# Fitting a nanobody to arsenate reductase

The surface this nanobody covers on arsenate reductase, from a Chitinophagaceae bacterium, spans strands, helices and loops. It mixes aromatic and aliphatic side chains with acidic and basic ones.

Target sequence: MTKKNKVDFSFHDYKLEGISEKKLVHWCDQLGWETIFNKRSTTWRELGEAEQNKAVNQSAAIKLMMANNSIIKRPVIEIENRLLVGYNEDEIKRAIK

Starting nanobody: QVQLVESGGGLVQPGGRLRLSCAASGFTFSKALMQWYRQSPGTERELVAAIVPGIDITDYGDSVKGRFTISRDNAKTTVYLEMNSLKPEDTATYYCSARYGSDLYWGRGTQVTVSS

The two are predicted to dock like this:
Amino acid sequence: MTKKNKVDFSFHDYKLEGISEKKLVHWCDQLGWETIFNKRSTTWRELGEAEQNKAVNQSAAIKLMMANNSIIKRPVIEIENRLLVGYNEDEIKRAIK
Amino acid sequence: QVQLVESGGGLVQPGGRLRLSCAASGFTFSKALMQWYRQSPGTERELVAAIVPGIDITDYGDSVKGRFTISRDNAKTTVYLEMNSLKPEDTATYYCSARYGSDLYWGRGTQVTVSS
Repeated sequence: MTKKNKVDFSFHDYKLEGISEKKLVHWCDQLGWETIFNKRSTTWRELGEAEQNKAVNQSAAIKLMMANNSIIKRPVIEIENRLLVGYNEDEIKRAIK
Repeated sequence: QVQLVESGGGLVQPGGRLRLSCAASGFTFSKALMQWYRQSPGTERELVAAIVPGIDITDYGDSVKGRFTISRDNAKTTVYLEMNSLKPEDTATYYCSARYGSDLYWGRGTQVTVSS
């Protein structure tokens, strides 16, 4: 295995880049969809009860997050073998050292 | 082609100041983890400072905390290291590094010498 096959650092700016469903599935497989899903977002809170009730498993959560990218927690940082989701200063500082 | 070009090194007396710059090109600078490392002869390269893209998080090695400040200017694609209260122990080659995607990039380094 060569050095260029390792994920060294990615900061995901999906508002500018968009996000692929494949990537979102990968993140949910690693951490669970609940860890990635932002129930504190304004978008989520404004969806209404019928749409909110759809968020019961990973497949449904991914569809909601693909349709409404702000429901995905921010930031999403990949560093080496670690996936960091959401703002946690201490966790991020430990990962970049 | 990725380039990282450090400048601003030199000889300075103890207690002095220097400002290092690292001009970057060839990658999406605003999404890169930018770091400064240093190395003295006979030692391993050590992390001095890091600045996370997109959010206001920086971190520093214990020996430089409170004396050094890392910053970035995305419009100029440049990262800076402000070094204050310099000590002979800070004498080293200082390297700019960038982590972006699956790649780690290094500059050629700039020498900082702190001596009476």

All structures and binding outcomes here come from computational prediction, and none is measured. Residues are numbered sequentially along each chain, without an antibody numbering scheme.

At the start, all three binding loops (CDR1, CDR2 and CDR3) touch the target. Each candidate makes substitutions in the baseline, the best nanobody so far.

## Lysine in place of Ile57, threonine in place of Asp59, tyrosine in place of Arg99

In CDR2, Ile57 rests against target Tyr87, Glu89, Ile92 and Lys93, while Asp59 touches Lys93 and pairs with Lys97. In CDR3, Arg99 contacts target Phe9 and forms salt bridges with Asp8 and Glu80.

Together, the substitutions are predicted to weaken binding greatly. No reliable binding arrangement emerges. Lost charge pairs are a plausible cause, though this candidate cannot separate the three changes.

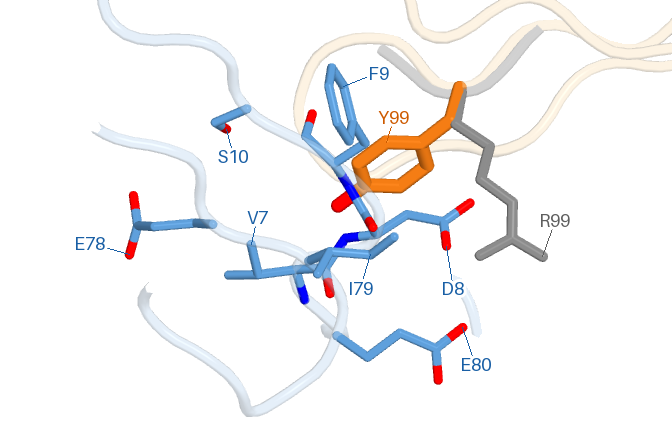
Tyrosine (orange) in place of Arg99 (gray), overlaid on the baseline pose, with target residues including Asp8, Phe9 and Glu80 in blue. The close-ups each come from a single predicted structure, whose polar contacts are dashed; the text goes by what most predictions agree on, which may be fewer bonds.

## Leucine in place of Ile57

Ile57, lying against target Tyr87, Glu89, Ile92 and Lys93, now changes alone. The leucine version is a better predicted binder and becomes the baseline.

Leu57 keeps the helix contacts with Glu89, Ile92 and Lys93 but leaves Tyr87. Leucine is similarly hydrophobic and branches farther from the backbone, which may fit this helix better.

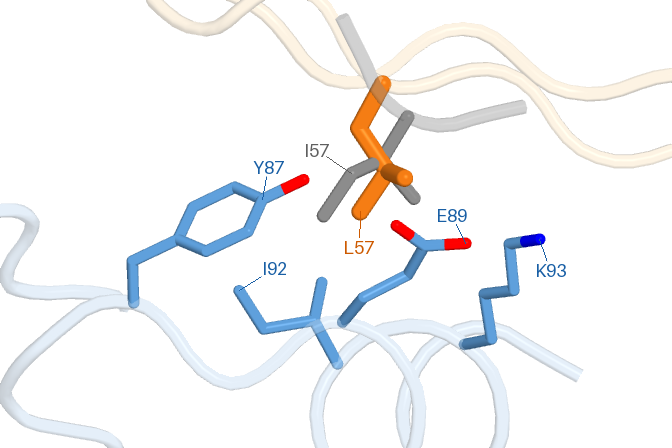
Leucine in place of Ile57, beside target Tyr87, Glu89, Ile92 and Lys93.

## Arginine in place of Lys31, glutamate in place of Leu57, lysine in place of Tyr100

Lys31 in CDR1 forms a salt bridge with target Glu17, Leu57 covers the helix around target Ile92, and Tyr100 in CDR3 grazes target Phe9.

This combination is expected to reduce affinity sharply, and the nanobody cannot be placed with confidence. Glutamate near target Glu89 may be repelled, but the other substitutions could also contribute.

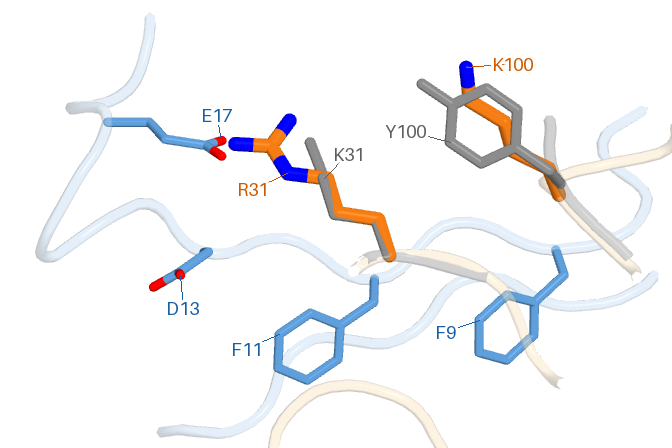
Arginine in place of Lys31 and lysine in place of Tyr100, overlaid on the baseline pose with target Phe9, Phe11, Asp13 and Glu17.

## Glycine in place of Asp56

Asp56 in CDR2 only brushes target Tyr87. With glycine, predicted binding is essentially unchanged, so the baseline stays. Gly56 makes no lasting target contact, and the aspartate probably adds little.

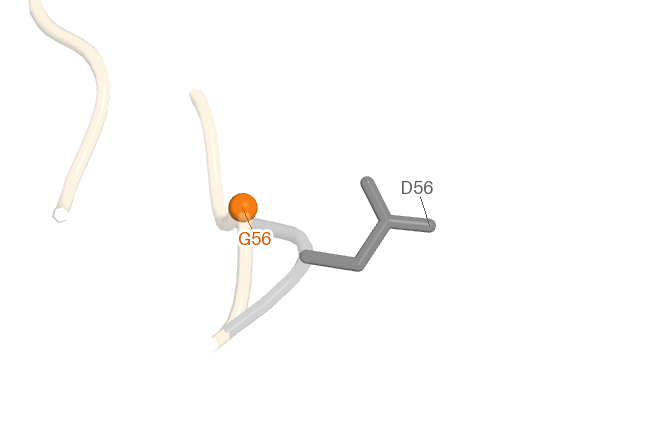
Glycine in place of Asp56, with no target residue near enough to draw.

## Glycine in place of Arg99

Arg99 lies against target Asp8 and Phe9 and pairs with Asp8 and Glu80. Removing its side chain is predicted to impair binding severely. No dependable complex results, plausibly because glycine supplies neither charge nor packing surface.

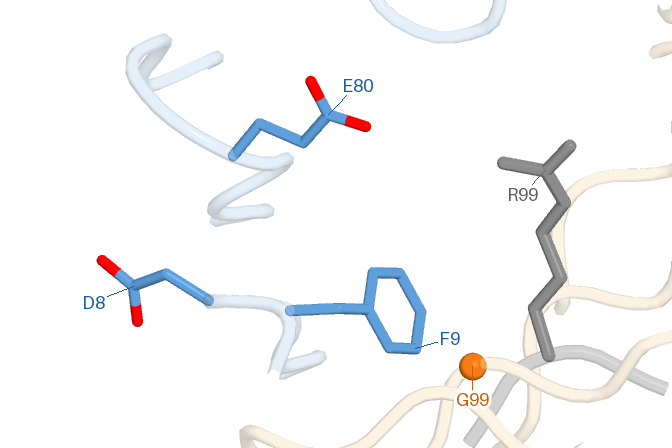
Glycine in place of Arg99, with target Asp8, Phe9 and Glu80.

## Tyrosine in place of Val52

Val52 in CDR2 makes a hydrophobic contact with target Ile96. The tyrosine candidate is a far poorer predicted binder. Its placement is uncertain, but the large ring may crowd a space suited to valine.

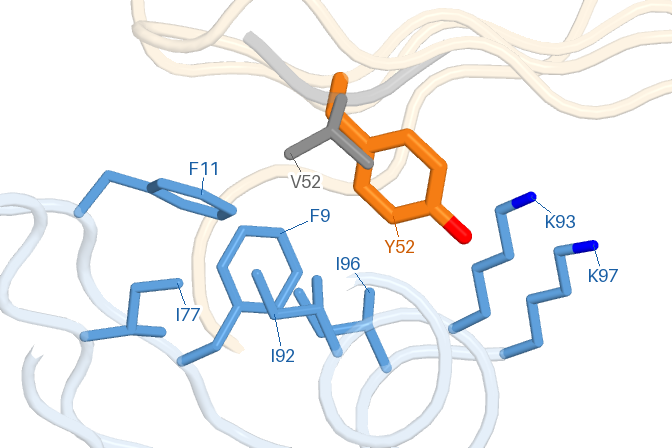
Tyrosine in place of Val52, among target residues including Phe9, Phe11, Ile92 and Ile96.

## Tyrosine in place of Arg99

This substitution now appears alone, replacing the arginine that touches target Phe9 and bridges Asp8 and Glu80. It is expected to reduce affinity greatly, and yields no trustworthy arrangement. Since tyrosine retains bulk, the missing positive charge is a likely explanation.

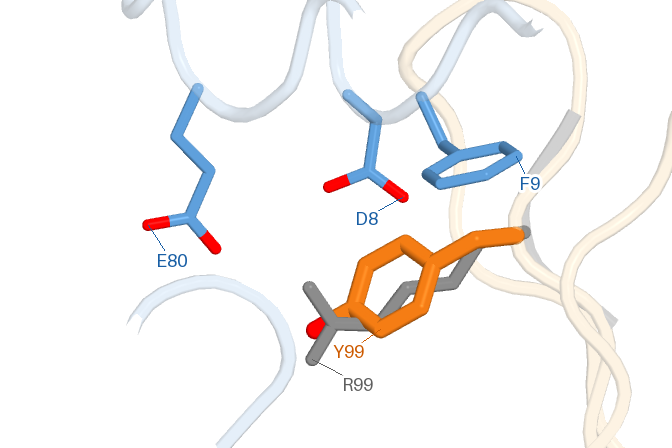
Tyrosine in place of Arg99, overlaid on the baseline pose with target Asp8, Phe9 and Glu80.

## Arginine in place of Pro53

Pro53 in CDR2 sits against the rings of target Phe9 and Phe11. Arginine here is predicted to weaken binding markedly, leaving the new contacts unresolved. A long, charged side chain may be hard to accommodate on this nonpolar patch.

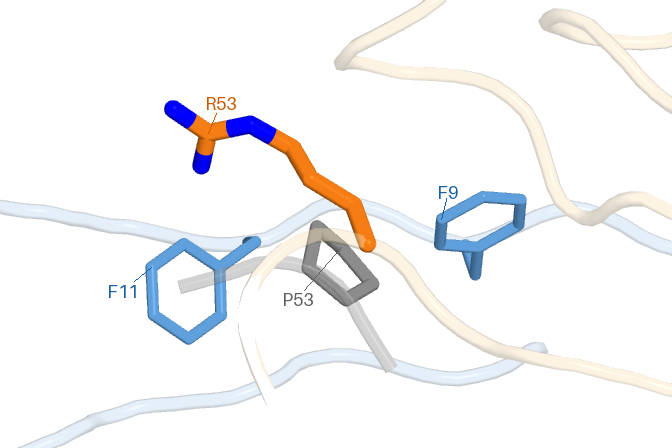
Arginine in place of Pro53, beside target Phe9 and Phe11.

## Leucine in place of Lys31

Lys31 pairs its charge with target Glu17. Leucine is predicted to improve binding, and it joins Leu57 in the baseline.

Leu31 gives up the salt bridge and nestles against target Leu16 and Glu17. Exposed salt bridges often contribute little because water competes for both charges, so burying nonpolar surface may be worth more here.

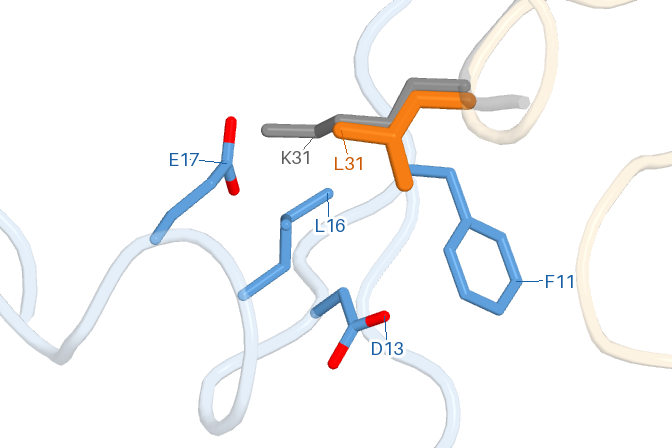
Leucine in place of Lys31, with target Phe11, Asp13, Leu16 and Glu17.

## Alanine in place of Val52, asparagine in place of Gly54, leucine in place of Ile55

Within CDR2, Val52 meets target Ile96, Gly54 skims target Phe11, and Ile55 contacts target Phe11, Pro75 and Tyr87.

The result is a much poorer predicted binder with no well-defined placement. Reduced packing or an altered loop shape could be responsible, and no single substitution can be blamed.

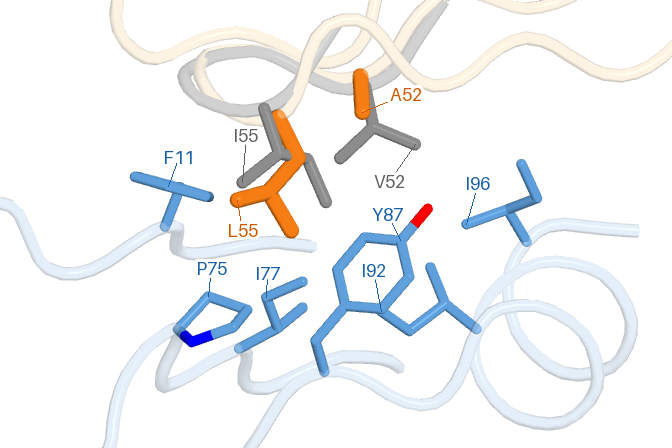
Leucine in place of Ile55 and alanine in place of Val52, overlaid on the baseline pose near target Phe11, Pro75, Tyr87 and Ile96.

## Glutamate in place of Asp59

Asp59 touches target Lys93 and forms a salt bridge with Lys97. Lengthening it to glutamate leaves expected affinity about level, and the baseline keeps aspartate.

Glu59 preserves both interactions and adds packing against Lys97. However, binder Lys65 now lies near that same lysine, and repulsion may offset any gain.

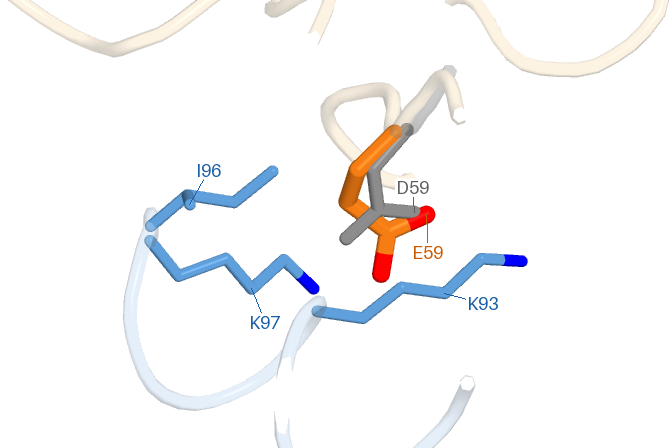
Glutamate in place of Asp59, with target Lys93, Ile96 and Lys97.

## Phenylalanine in place of Arg99

Arg99 still links target Asp8 and Glu80 while touching Phe9. Phenylalanine is predicted to impair binding heavily, and no credible pose is found. As with tyrosine, an aromatic ring apparently cannot make up for the salt bridges.

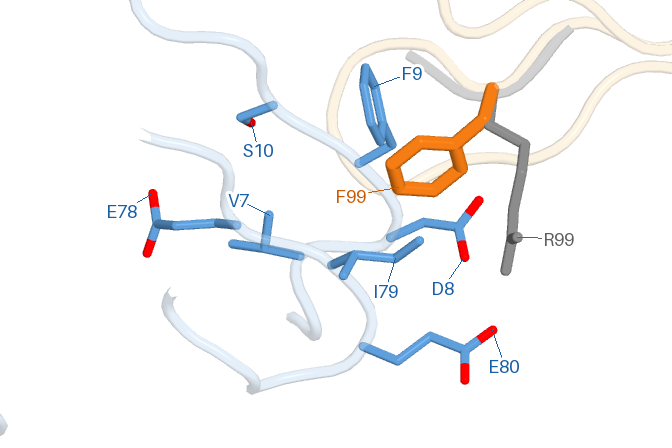
Phenylalanine in place of Arg99, overlaid on the baseline pose near target Asp8, Phe9 and Glu80.

## Aspartate in place of Ile55

Ile55 lies among the rings of target Phe11, Pro75 and Tyr87. Aspartate is expected to reduce affinity steeply. The complex is too uncertain to read, but pulling a carboxylate out of water into this largely nonpolar site is probably costly.

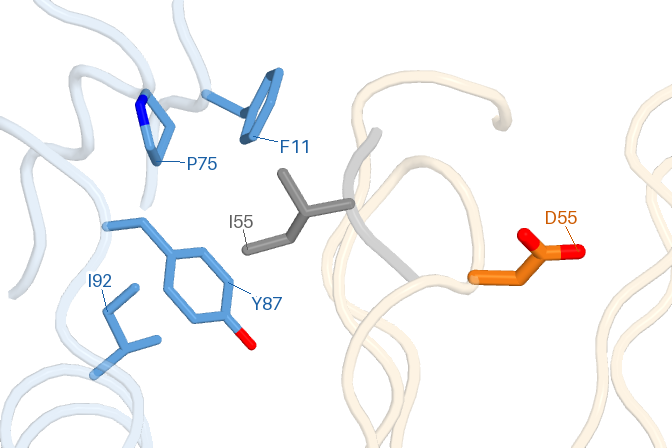
Aspartate in place of Ile55, overlaid on the baseline pose with target Phe11, Pro75, Tyr87 and Ile92.

## Serine in place of Leu57

Leu57 leans on target Glu89, Ile92 and Lys93. Serine makes a far poorer predicted binder, without a convincing bound position. It is probably too small and polar to cover Ile92 and the hydrocarbon stems of its charged neighbours.

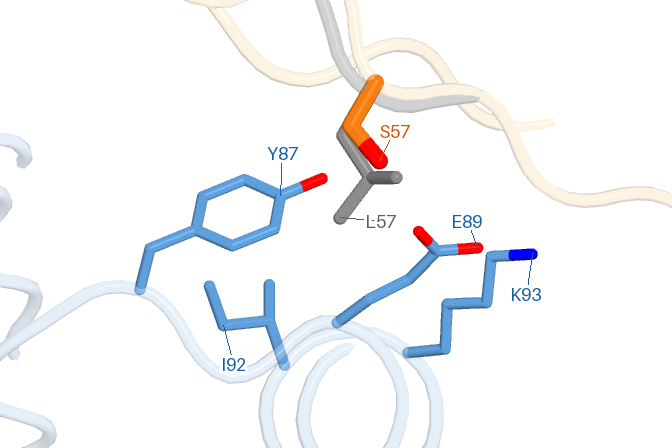
Serine in place of Leu57, overlaid on the baseline pose with target Tyr87, Glu89, Ile92 and Lys93.

## Serine in place of Asp103

Asp103 in CDR3 has only marginal contact with target Asp8. Predicted binding holds steady with serine, which is not carried forward. Ser103 is just as peripheral, suggesting that any repulsion between the two aspartates matters little.

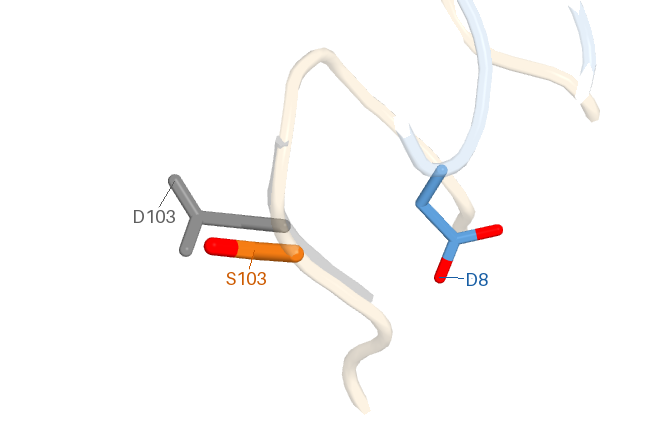
Serine in place of Asp103, near target Asp8.

## Valine in place of Pro53, glutamate in place of Asp59, lysine in place of Ser102

Pro53 contacts target Phe9 and Phe11, Asp59 engages target Lys93 and Lys97, and Ser102 in CDR3 lightly touches target Lys6 and Asp8. The set is predicted to strengthen binding, and all three substitutions enter the baseline.

Val53 has no persistent target contact, and Lys102 only grazes Asp8. Glu59 lies along target Lys93, Ile96 and Lys97 without the salt bridge. Elsewhere, binder Leu31 and Val52 gain contact with target Phe11, and binder Ala50 with target Ile96, while Arg99 leaves target Phe9.

The benefit may come from this broader repacking. Glutamate alone makes little difference, so the other substitutions or the combination probably matter.

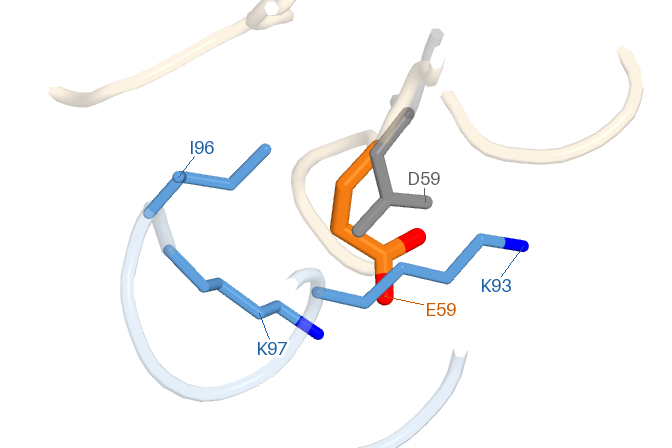
Glutamate in place of Asp59, alongside target Lys93, Ile96 and Lys97.

## Isoleucine in place of Glu59

Glu59 spans target Lys93, Ile96 and Lys97. Isoleucine is predicted to weaken binding greatly and is not kept.

The nanobody shifts, with Ile59 settling on target Ile92 and Lys93. Binder Gln35 loses its hydrogen bond to the backbone of target Ile96, and binder Tyr37 makes one instead. Binder Leu47 moves from target Lys97 to Ile96, Leu31 leaves target Glu17, and Leu57 reaches target Tyr87. Removing an acid beside two lysines may favor this displaced fit, whose new contacts apparently do not compensate.

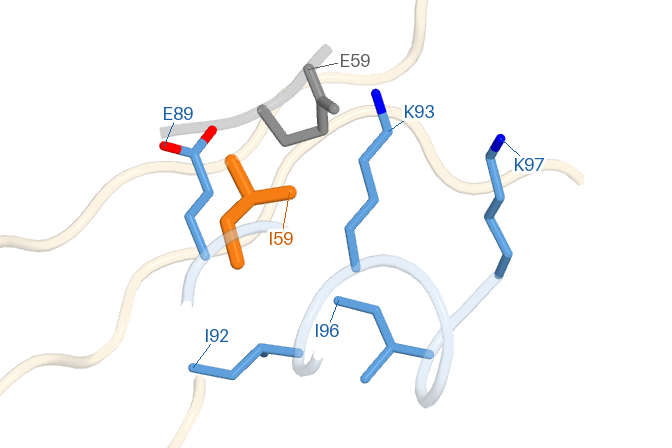
Isoleucine in place of Glu59, with target Glu89, Ile92, Lys93, Ile96 and Lys97.

## The resulting design and what the target favors

The best design carries Leu31, Val53, Leu57, Glu59 and Lys102. It is a far better predicted binder than the starting nanobody, although confidence in its modelled interface is moderate.

Final sequence: QVQLVESGGGLVQPGGRLRLSCAASGFTFSLALMQWYRQSPGTERELVAAIVVGIDLTEYGDSVKGRFTISRDNAKTTVYLEMNSLKPEDTATYYCSARYGKDLYWGRGTQVTVSS

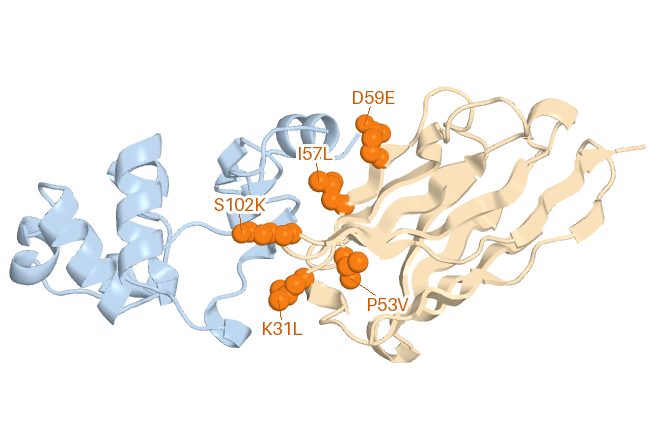
The final complex, with the target pale blue, the binder pale orange and the side chains that differ from the start as orange spheres.

The predictions favor a largely aliphatic binding face. Binder Leu31 covers target Phe11 and Leu16, while binder Leu33, Ala50 and Val52 together cover target Phe9 and Ile96. Binder Ile55 meets target Phe11, Pro75 and Tyr87, and Leu57 lies on the helix at target Ile92.

Around this face, they favor arginine at binder position 99, paired with target Asp8, and an acidic side chain at 59 near target Lys93 and Lys97. In the final model, binder Asp62 supplies the salt bridge to Lys97, and binder Gln35 and Gly101 hydrogen-bond to the target backbone at Ile96 and Phe9, respectively.

Binder positions 56 and 103 tolerate the substitutions tried. The predictions argue against glycine or aromatic rings at 99, a bulky ring at 52, arginine at 53, an acid at 55, a small polar residue at 57 and isoleucine at 59.